# Fitting a nanobody to a four-helix bundle

The target is a four-helix bundle copper-binding protein from Persephonella sp.: MSKKLKFGLINLIFFKLSFAQSISELQIKYQKLACKILEKSYQTCFEASQRLNIFKDSDGCNELSLEILSATVEEYKKTDKAFMELAKRASIVCFKACMGDDEVLNNIRNECNTR

The starting binder is a nanobody: EVQLVESGGGLVQPGGSLRLSCAASGVQNFRTVVGWFRQAPGKGREFVATHGLQNDPGRTNYADSVKGRFTISRDNAGNSVYLQMNSLRAEDTAVYYCLFLNISGLKSDEPWLYWGQGTQVTVSS

Predicted starting complex, target first:
Amino acid sequence: MSKKLKFGLINLIFFKLSFAQSISELQIKYQKLACKILEKSYQTCFEASQRLNIFKDSDGCNELSLEILSATVEEYKKTDKAFMELAKRASIVCFKACMGDDEVLNNIRNECNTR
Amino acid sequence: EVQLVESGGGLVQPGGSLRLSCAASGVQNFRTVVGWFRQAPGKGREFVATHGLQNDPGRTNYADSVKGRFTISRDNAGNSVYLQMNSLRAEDTAVYYCLFLNISGLKSDEPWLYWGQGTQVTVSS
Repeated sequence: MSKKLKFGLINLIFFKLSFAQSISELQIKYQKLACKILEKSYQTCFEASQRLNIFKDSDGCNELSLEILSATVEEYKKTDKAFMELAKRASIVCFKACMGDDEVLNNIRNECNTR
Repeated sequence: EVQLVESGGGLVQPGGSLRLSCAASGVQNFRTVVGWFRQAPGKGREFVATHGLQNDPGRTNYADSVKGRFTISRDNAGNSVYLQMNSLRAEDTAVYYCLFLNISGLKSDEPWLYWGQGTQVTVSS
């Protein structure tokens, strides 16, 4: 194997490792953002319904969840597919929290590894 | 900075009326649920009334003890909240607190719940 070919393979390997590390860092940053949004959605909607007694029925919780969806999209000003799916998740988390579903908090904590 | 300032409290005889106001500043463009809570001496805070999102004027809720006597309302901009209290009784004596629940602060580290400093209502002969 020539010295030029061996250097080419070494540079290609280093390039792929650096690229994979950059993807991992972006995935971690996106996961932190997603967890922040989901946890705050849960807390806001749980407080409004279960502690403050404001939205207690299915219709009220649906209205609140749609407001969370709208607020998330407006505040972050993002329209990419991944973010829109996250905003929809936040809305679903809000609805479940509003209806008193305690399991959704455990699911968020397990996914987000926040202890 | 968000600030909530209650006013309109005072001393009133049983059967009288008072109108409480809560002026909010620093809440421009917030999507909010608003309400009133009260705290009598030696007791915890008690729910009184809430008004839902400012684009849904029909969503109000009241504690059973105040239904038919108290009315919550918001101005058109949603930055001021009012509590009309009629047919007041001694048991309504408390410090009244307004509340803003911010559902539009998902991006920031802003608090999701704000309380006013309170206004005293005393119902006594």

The site is mostly helical. It includes the target's K36 to L52 stretch, a loop carrying I54 and F55, and an acidic stretch from D59 to Y76. Residues are numbered sequentially along each chain, not by an antibody scheme. All structures and binding effects here are computed, and none has been tested experimentally.

## CDR1 and CDR2

In the binder's CDR1, R31 forms salt bridges with target E67 and E74, while V33 packs against target I54 and F55. What does R31->Y + V33->M do? The variant is expected to be a weaker binder than the start, and it has no reliable pose. Lost charge pairing or crowding by methionine could be responsible.

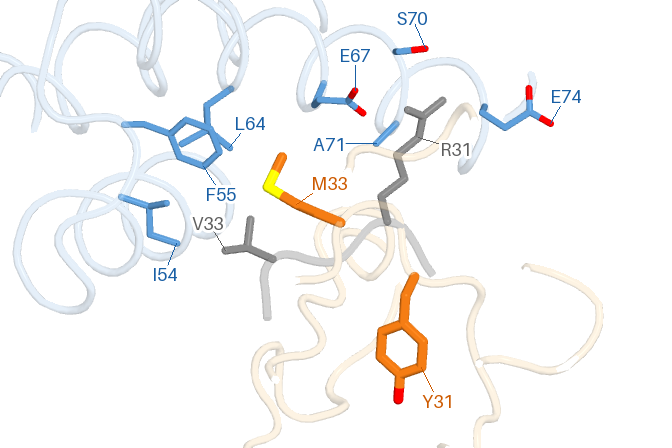
R31->Y + V33->M near target I54, F55, E67 and E74, with old side chains gray, new ones orange and target residues blue. Dashes in these pictures mark polar contacts in a single prediction; the discussion ignores those that don't recur across predictions.

Binder L53, in CDR2, rests on target E67, and the backbone of E110, in CDR3, hydrogen-bonds to target K40. How does L53->D + E110->Q fare? Weaker binding is expected, and the model cannot place the binder confidently. Aspartate beside a glutamate plausibly brings repulsion.

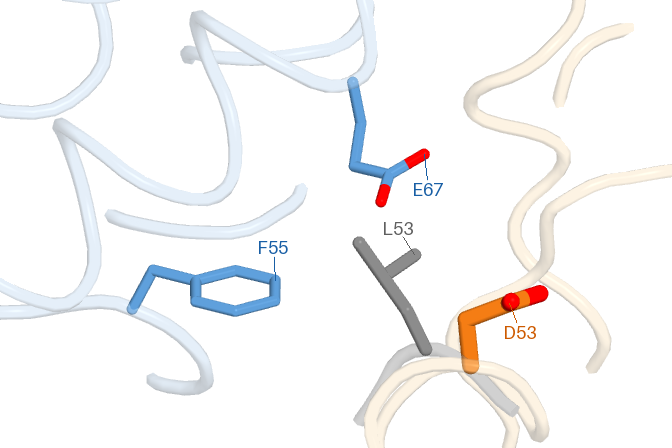
L53->D near target F55 and E67, with the variant laid onto the earlier pose.

## CDR3 and its neighbors

Binder G105 makes backbone hydrogen bonds to target K40 and E75, and W112 lies against target Q43 and E47. What follows from G105->L + W112->N? This is expected to be a stronger binder and becomes the best design so far. L105 packs on target K40, S41 and I68 and bonds through its backbone to Y76, while N112 hydrogen-bonds to target K40 and T44. Leucine may fill space that glycine left empty, though either substitution could supply the gain.

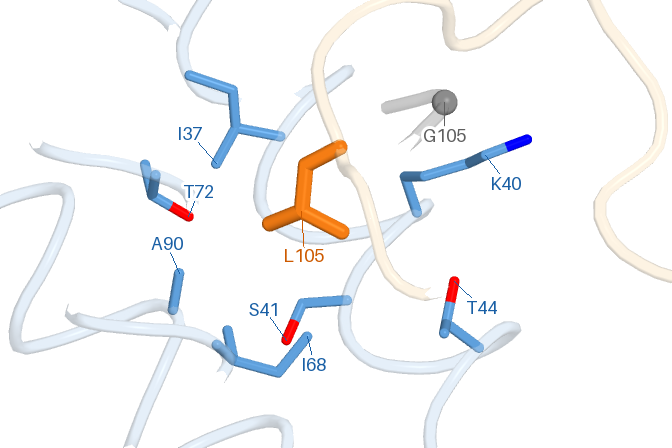
G105->L among target I37, K40, S41 and I68, with the old binder laid onto the new pose.

Binder L101 touches target A48 and L52, and I103 touches target T44 and E67. Does L101->F + I103->L change anything? Predicted binding stays about level, so neither is kept. F101 extends to target T44 and E47, while L103 trades T44 for L64. L105 loses its backbone bond to target Y76, so gains and losses may cancel.

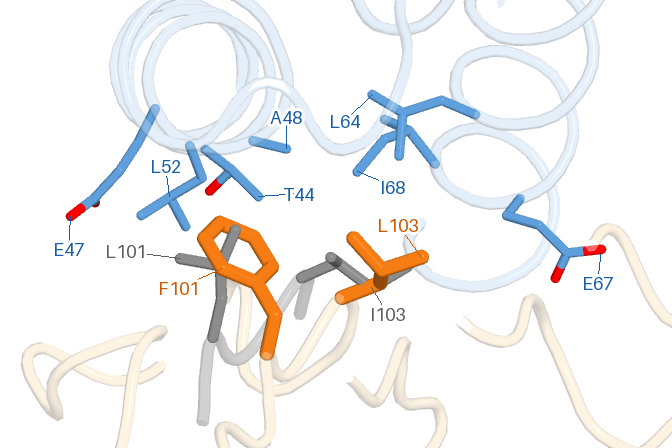
L101->F + I103->L near target T44, A48, L52, L64 and E67.

Binder V33 sits against target I54 and F55, and L99 against target L52. How does the interface take V33->T + L99->D? A weaker binder is expected. D99 gains a salt bridge to target R51, but T33 shifts to L52, and binder T50 lets go of target I54. The charge pair apparently cannot repay the lost hydrophobic packing.

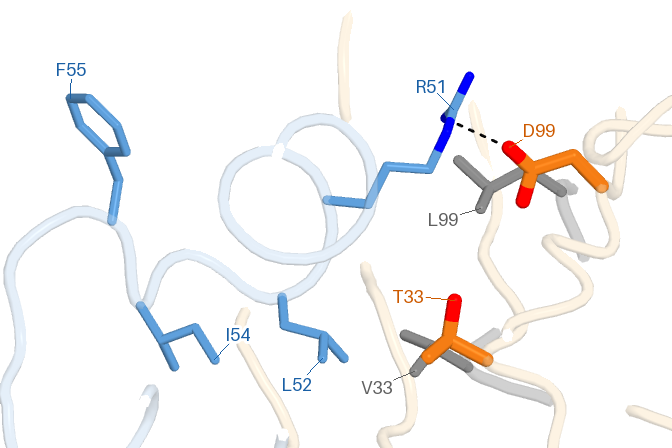
V33->T + L99->D beside target R51, L52, I54 and F55.

Binder N29 only grazes target E75, whereas L101 packs on target A48 and L52. What comes of N29->D + L101->G? The result is expected to be a far weaker binder, with no dependable pose. Glycine strips away a packing side chain, and aspartate adds negative charge near an acidic surface; both may hurt.

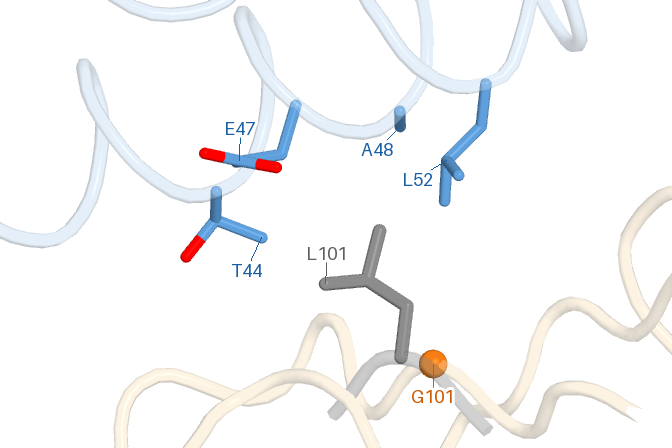
L101->G facing target T44, E47, A48 and L52.

With L101 on that same patch and binder S104 hydrogen-bonded to target E75, what about L101->Y + S104->R? Little change in binding is expected, and the pair is set aside. Y101 covers target T44, E47, A48 and L52, and R104 forms a salt bridge with E75. However, R104 also nears the target's positive K77, and backbone bonds to target K40 and Y76 disappear, perhaps offsetting the gains.

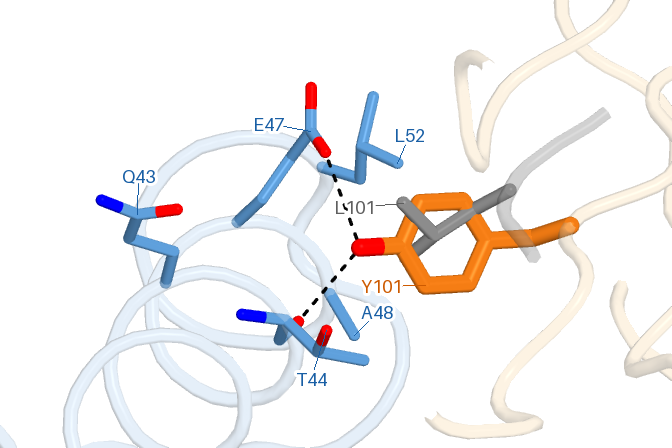
L101->Y near target Q43, T44, E47, A48 and L52.

## Along the acidic stretch

Binder R31 pairs with target E67 and E74, and L105 nestles among target K40, S41 and I68. Where does R31->I + L105->P lead? It yields what is expected to be a weaker binder. I31 touches target A71 and E75 but cannot form salt bridges. P105 reaches only target I37, and the backbone bond to Y76 is gone. Losses at either position could explain the decline.

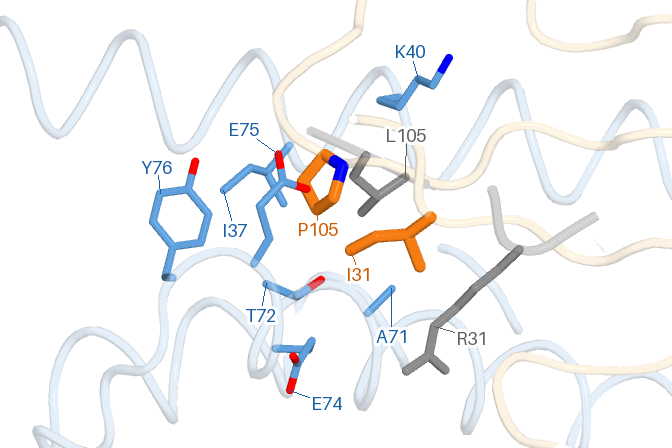
R31->I + L105->P near target I37, K40, A71, E74 and E75.

Binder L53 leans on target E67, which binder N55 hardly reaches. Does L53->I + N55->F matter? The variant is expected to bind about as well and is not adopted. I53 keeps target E67 and adds target F55, while the new phenylalanine finds no lasting partner, so its bulk probably goes unused.

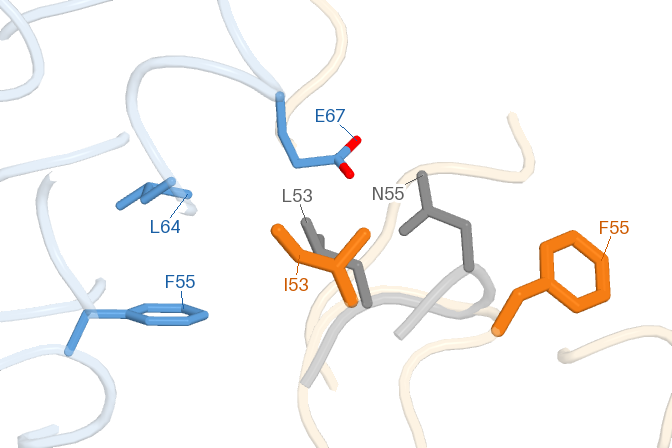
L53->I + N55->F near target F55, L64 and E67.

Binder R31 holds target E67 and E74, L101 covers target A48 and L52, and I103 meets target T44 and E67. What happens with R31->M + L101->H + I103->N? Binding is expected to be much weaker, and no convincing pose emerges. The likely cost is removing salt bridges while making hydrophobic CDR3 positions polar.

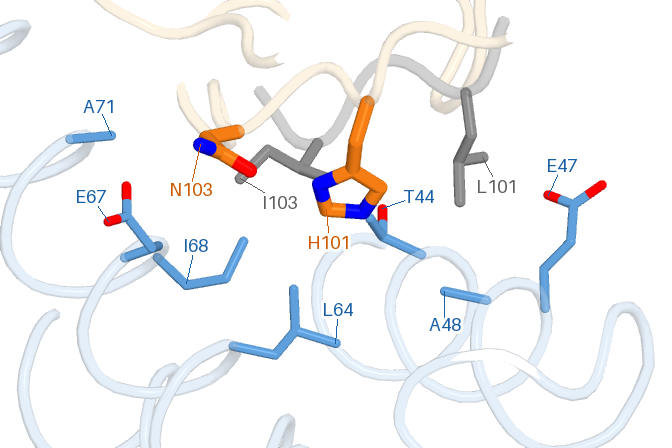
L101->H + I103->N near target T44, A48, L64, E67 and I68.

Binder L53 contacts target E67, L101 contacts target A48 and L52, and N112 bonds to target K40 and T44. How about L53->N + L101->T + N112->Q? The model expects a far weaker binder and leaves its placement uncertain. Swapping leucines for small polar residues may sacrifice packing, though the longer glutamine could also contribute.

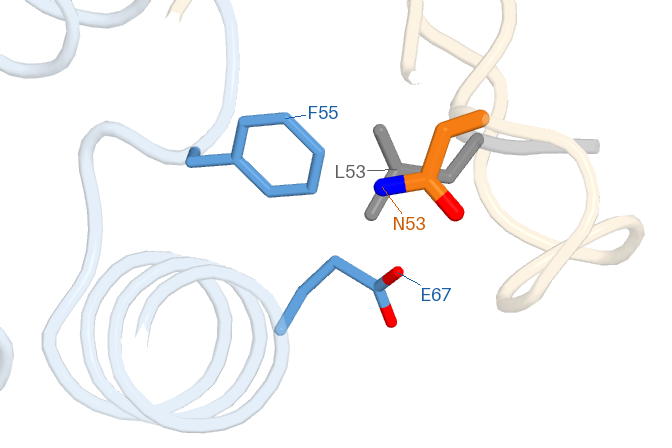
L53->N beside target F55 and E67, with the variant laid onto the earlier pose.

Binder N29 brushes target E75, L53 packs on target E67, and the E110 backbone bonds to target K40. What is the effect of N29->Q + L53->M + E110->A? Expected binding is essentially unchanged, so the best design so far stands. Q29 makes no steady contact, M53 still meets target E67, and A110 keeps the backbone bond. That bond evidently needs no glutamate, which points toward L53->D in the earlier trial with E110->Q.

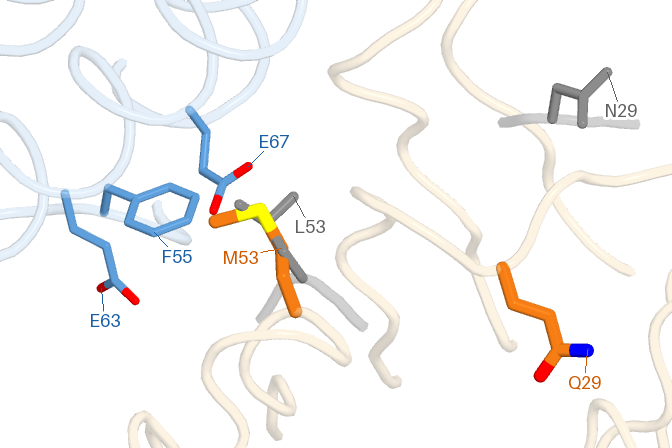
L53->M + N29->Q, with target F55, E63 and E67.

## The CDR3 tip and flanking contacts

Binder I103 lies on target T44 and E67, L105 on target K40, S41 and I68, and S108 skims target K36 and K40. What does I103->D + L105->W + S108->R bring? A much weaker binder is expected, without a trustworthy pose. Aspartate near target E67, arginine near the target's lysines and an oversized tryptophan are all plausible causes.

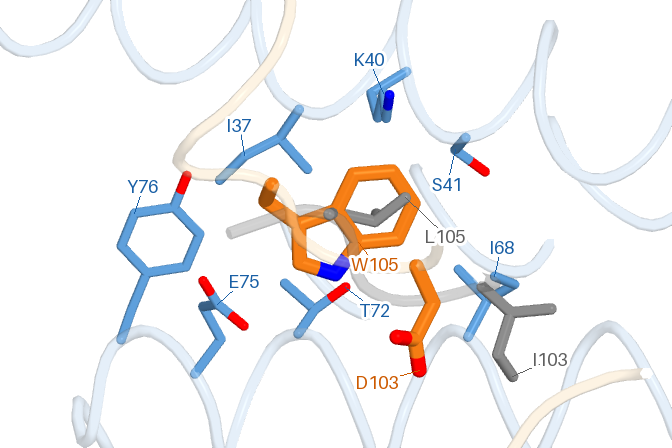
I103->D + L105->W near target I37, K40, S41, I68 and E75.

Binder N55 scarcely meets target E67, while L106 rests on target E75 and Y76. Is N55->H + L106->H any different? It is expected to be a comparable binder and is not retained. H55 has no persistent contact, and H106 keeps only target E75, suggesting that both positions have some latitude.

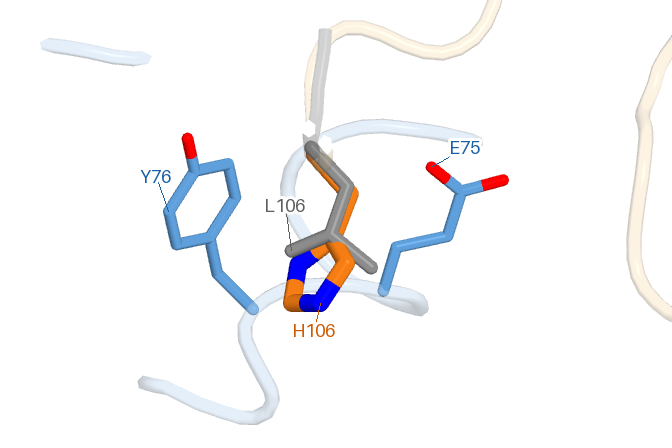
L106->H beside target E75 and Y76.

Binder S104 hydrogen-bonds to target E75, next to L106 on target E75 and Y76. How does the loop respond to S104->P + L106->V? This variant is expected to be a weaker binder. P104 loses the hydrogen bond, V106 turns toward target K36 and I37, and L105 loses its backbone bond to target Y76. Proline's rigidity may distort the loop.

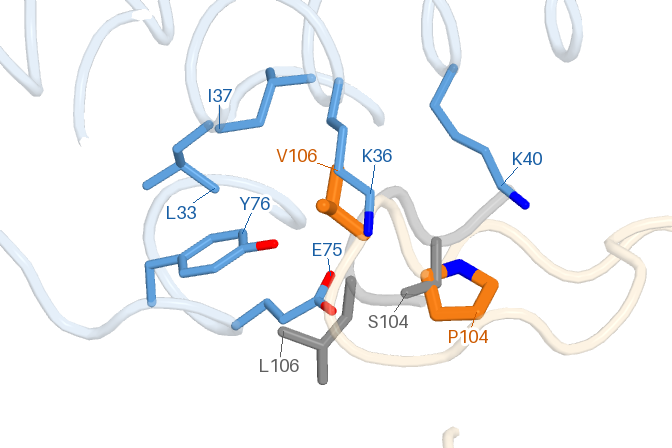
S104->P + L106->V among target K36, I37, K40, E75 and Y76.

Binder R59 forms a salt bridge with target E63, and L105 packs on target K40, S41 and I68. What results from R59->E + L105->F? The predictions point to a weaker binder. E59 puts negative charge beside target E63, and F105 leaves leucine's niche for target E75. Repulsion and poor fit probably both count.

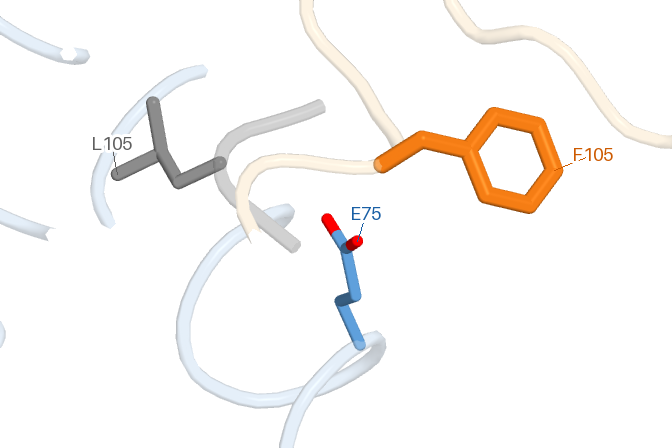
L105->F beside target E75, with the old binder laid onto the new pose.

Binder R31 pairs with target E67 and E74, L101 touches target A48 and L52, and K107 makes slight contact with target K40. What about R31->H + L101->F + K107->V? Expected to be a stronger binder, this becomes the best design so far. H31 hydrogen-bonds to target E67 and E74, F101 adds target T44 and E47, and V107 packs on target K36 and bonds through its backbone to Y76. Histidine seems able to replace arginine's polar role, and removing lysine may ease repulsion near the target's lysines, but no single substitution can be credited.

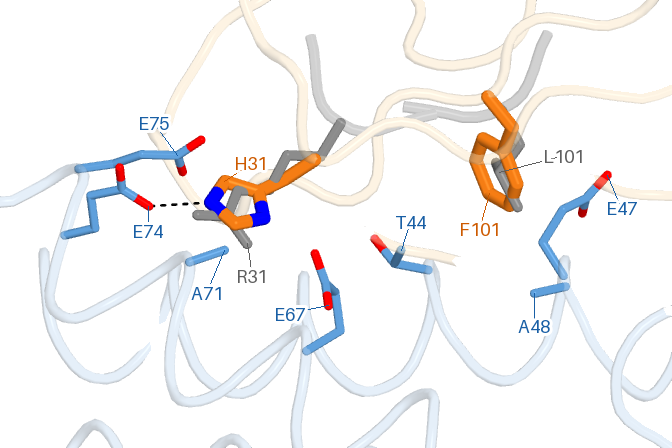
R31->H + L101->F near target T44, E47, A48, E67 and E74.

Binder V33 packs on target I54 and F55, and I103 now on target T44, L64, E67 and I68. How does V33->I + I103->L turn out? It is expected to be a stronger binder and is carried forward. I33 keeps valine's partners, L103 keeps all of its predecessor's but T44, and H31 packs more widely on target E67, S70 and E74. A snugger fit is possible, but the contacts do not clearly explain the gain.

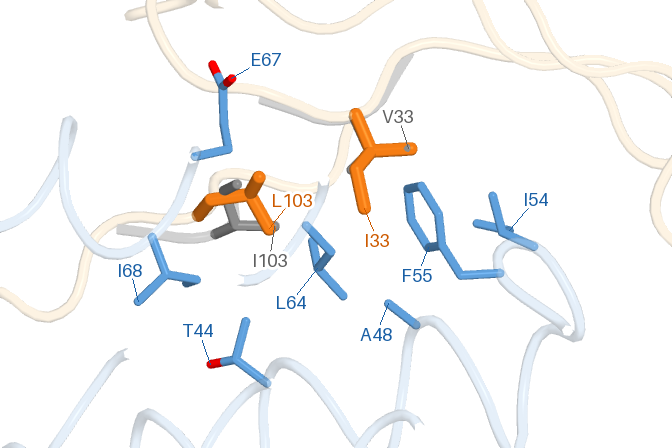
V33->I + I103->L near target I54, F55, L64, E67 and I68.

## What this target wants

The best design overall carries R31->H + V33->I + L101->F + I103->L + G105->L + K107->V + W112->N. It has a confidently modeled interface and is expected to be a far stronger binder than the start.

Its sequence is: EVQLVESGGGLVQPGGSLRLSCAASGVQNFHTIVGWFRQAPGKGREFVATHGLQNDPGRTNYADSVKGRFTISRDNAGNSVYLQMNSLRAEDTAVYYCLFFNLSLLVSDEPNLYWGQGTQVTVSS

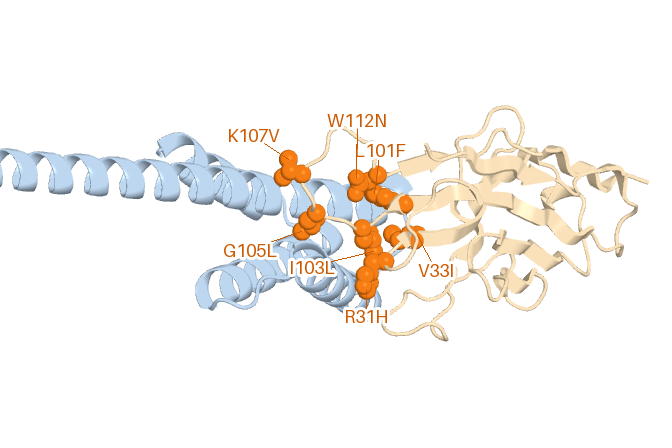
The whole final complex, with the target pale blue, the binder pale orange and side chains that differ from the start as orange spheres.

The predictions favor hydrophobic packing bordered by matched polar contacts. Binder position 33 suits isoleucine or valine against target I54 and F55. Position 101 suits leucine or a six-membered aromatic ring over target A48 and L52, and 103 suits leucine or isoleucine near target L64 and I68. At 105, leucine fits among target I37, K40, S41 and I68, while 53 tolerates several aliphatic side chains.

For polar contacts, the models favor histidine or arginine at binder 31 facing target E67 and E74, arginine at 59 facing target E63, and asparagine at 112 bonding to target K40. They disfavor acidic residues beside the target's glutamates, small or polar replacements at the hydrophobic positions, proline at 104 or 105, and bulky rings at 105. Because every trial combines substitutions, these preferences remain inferences.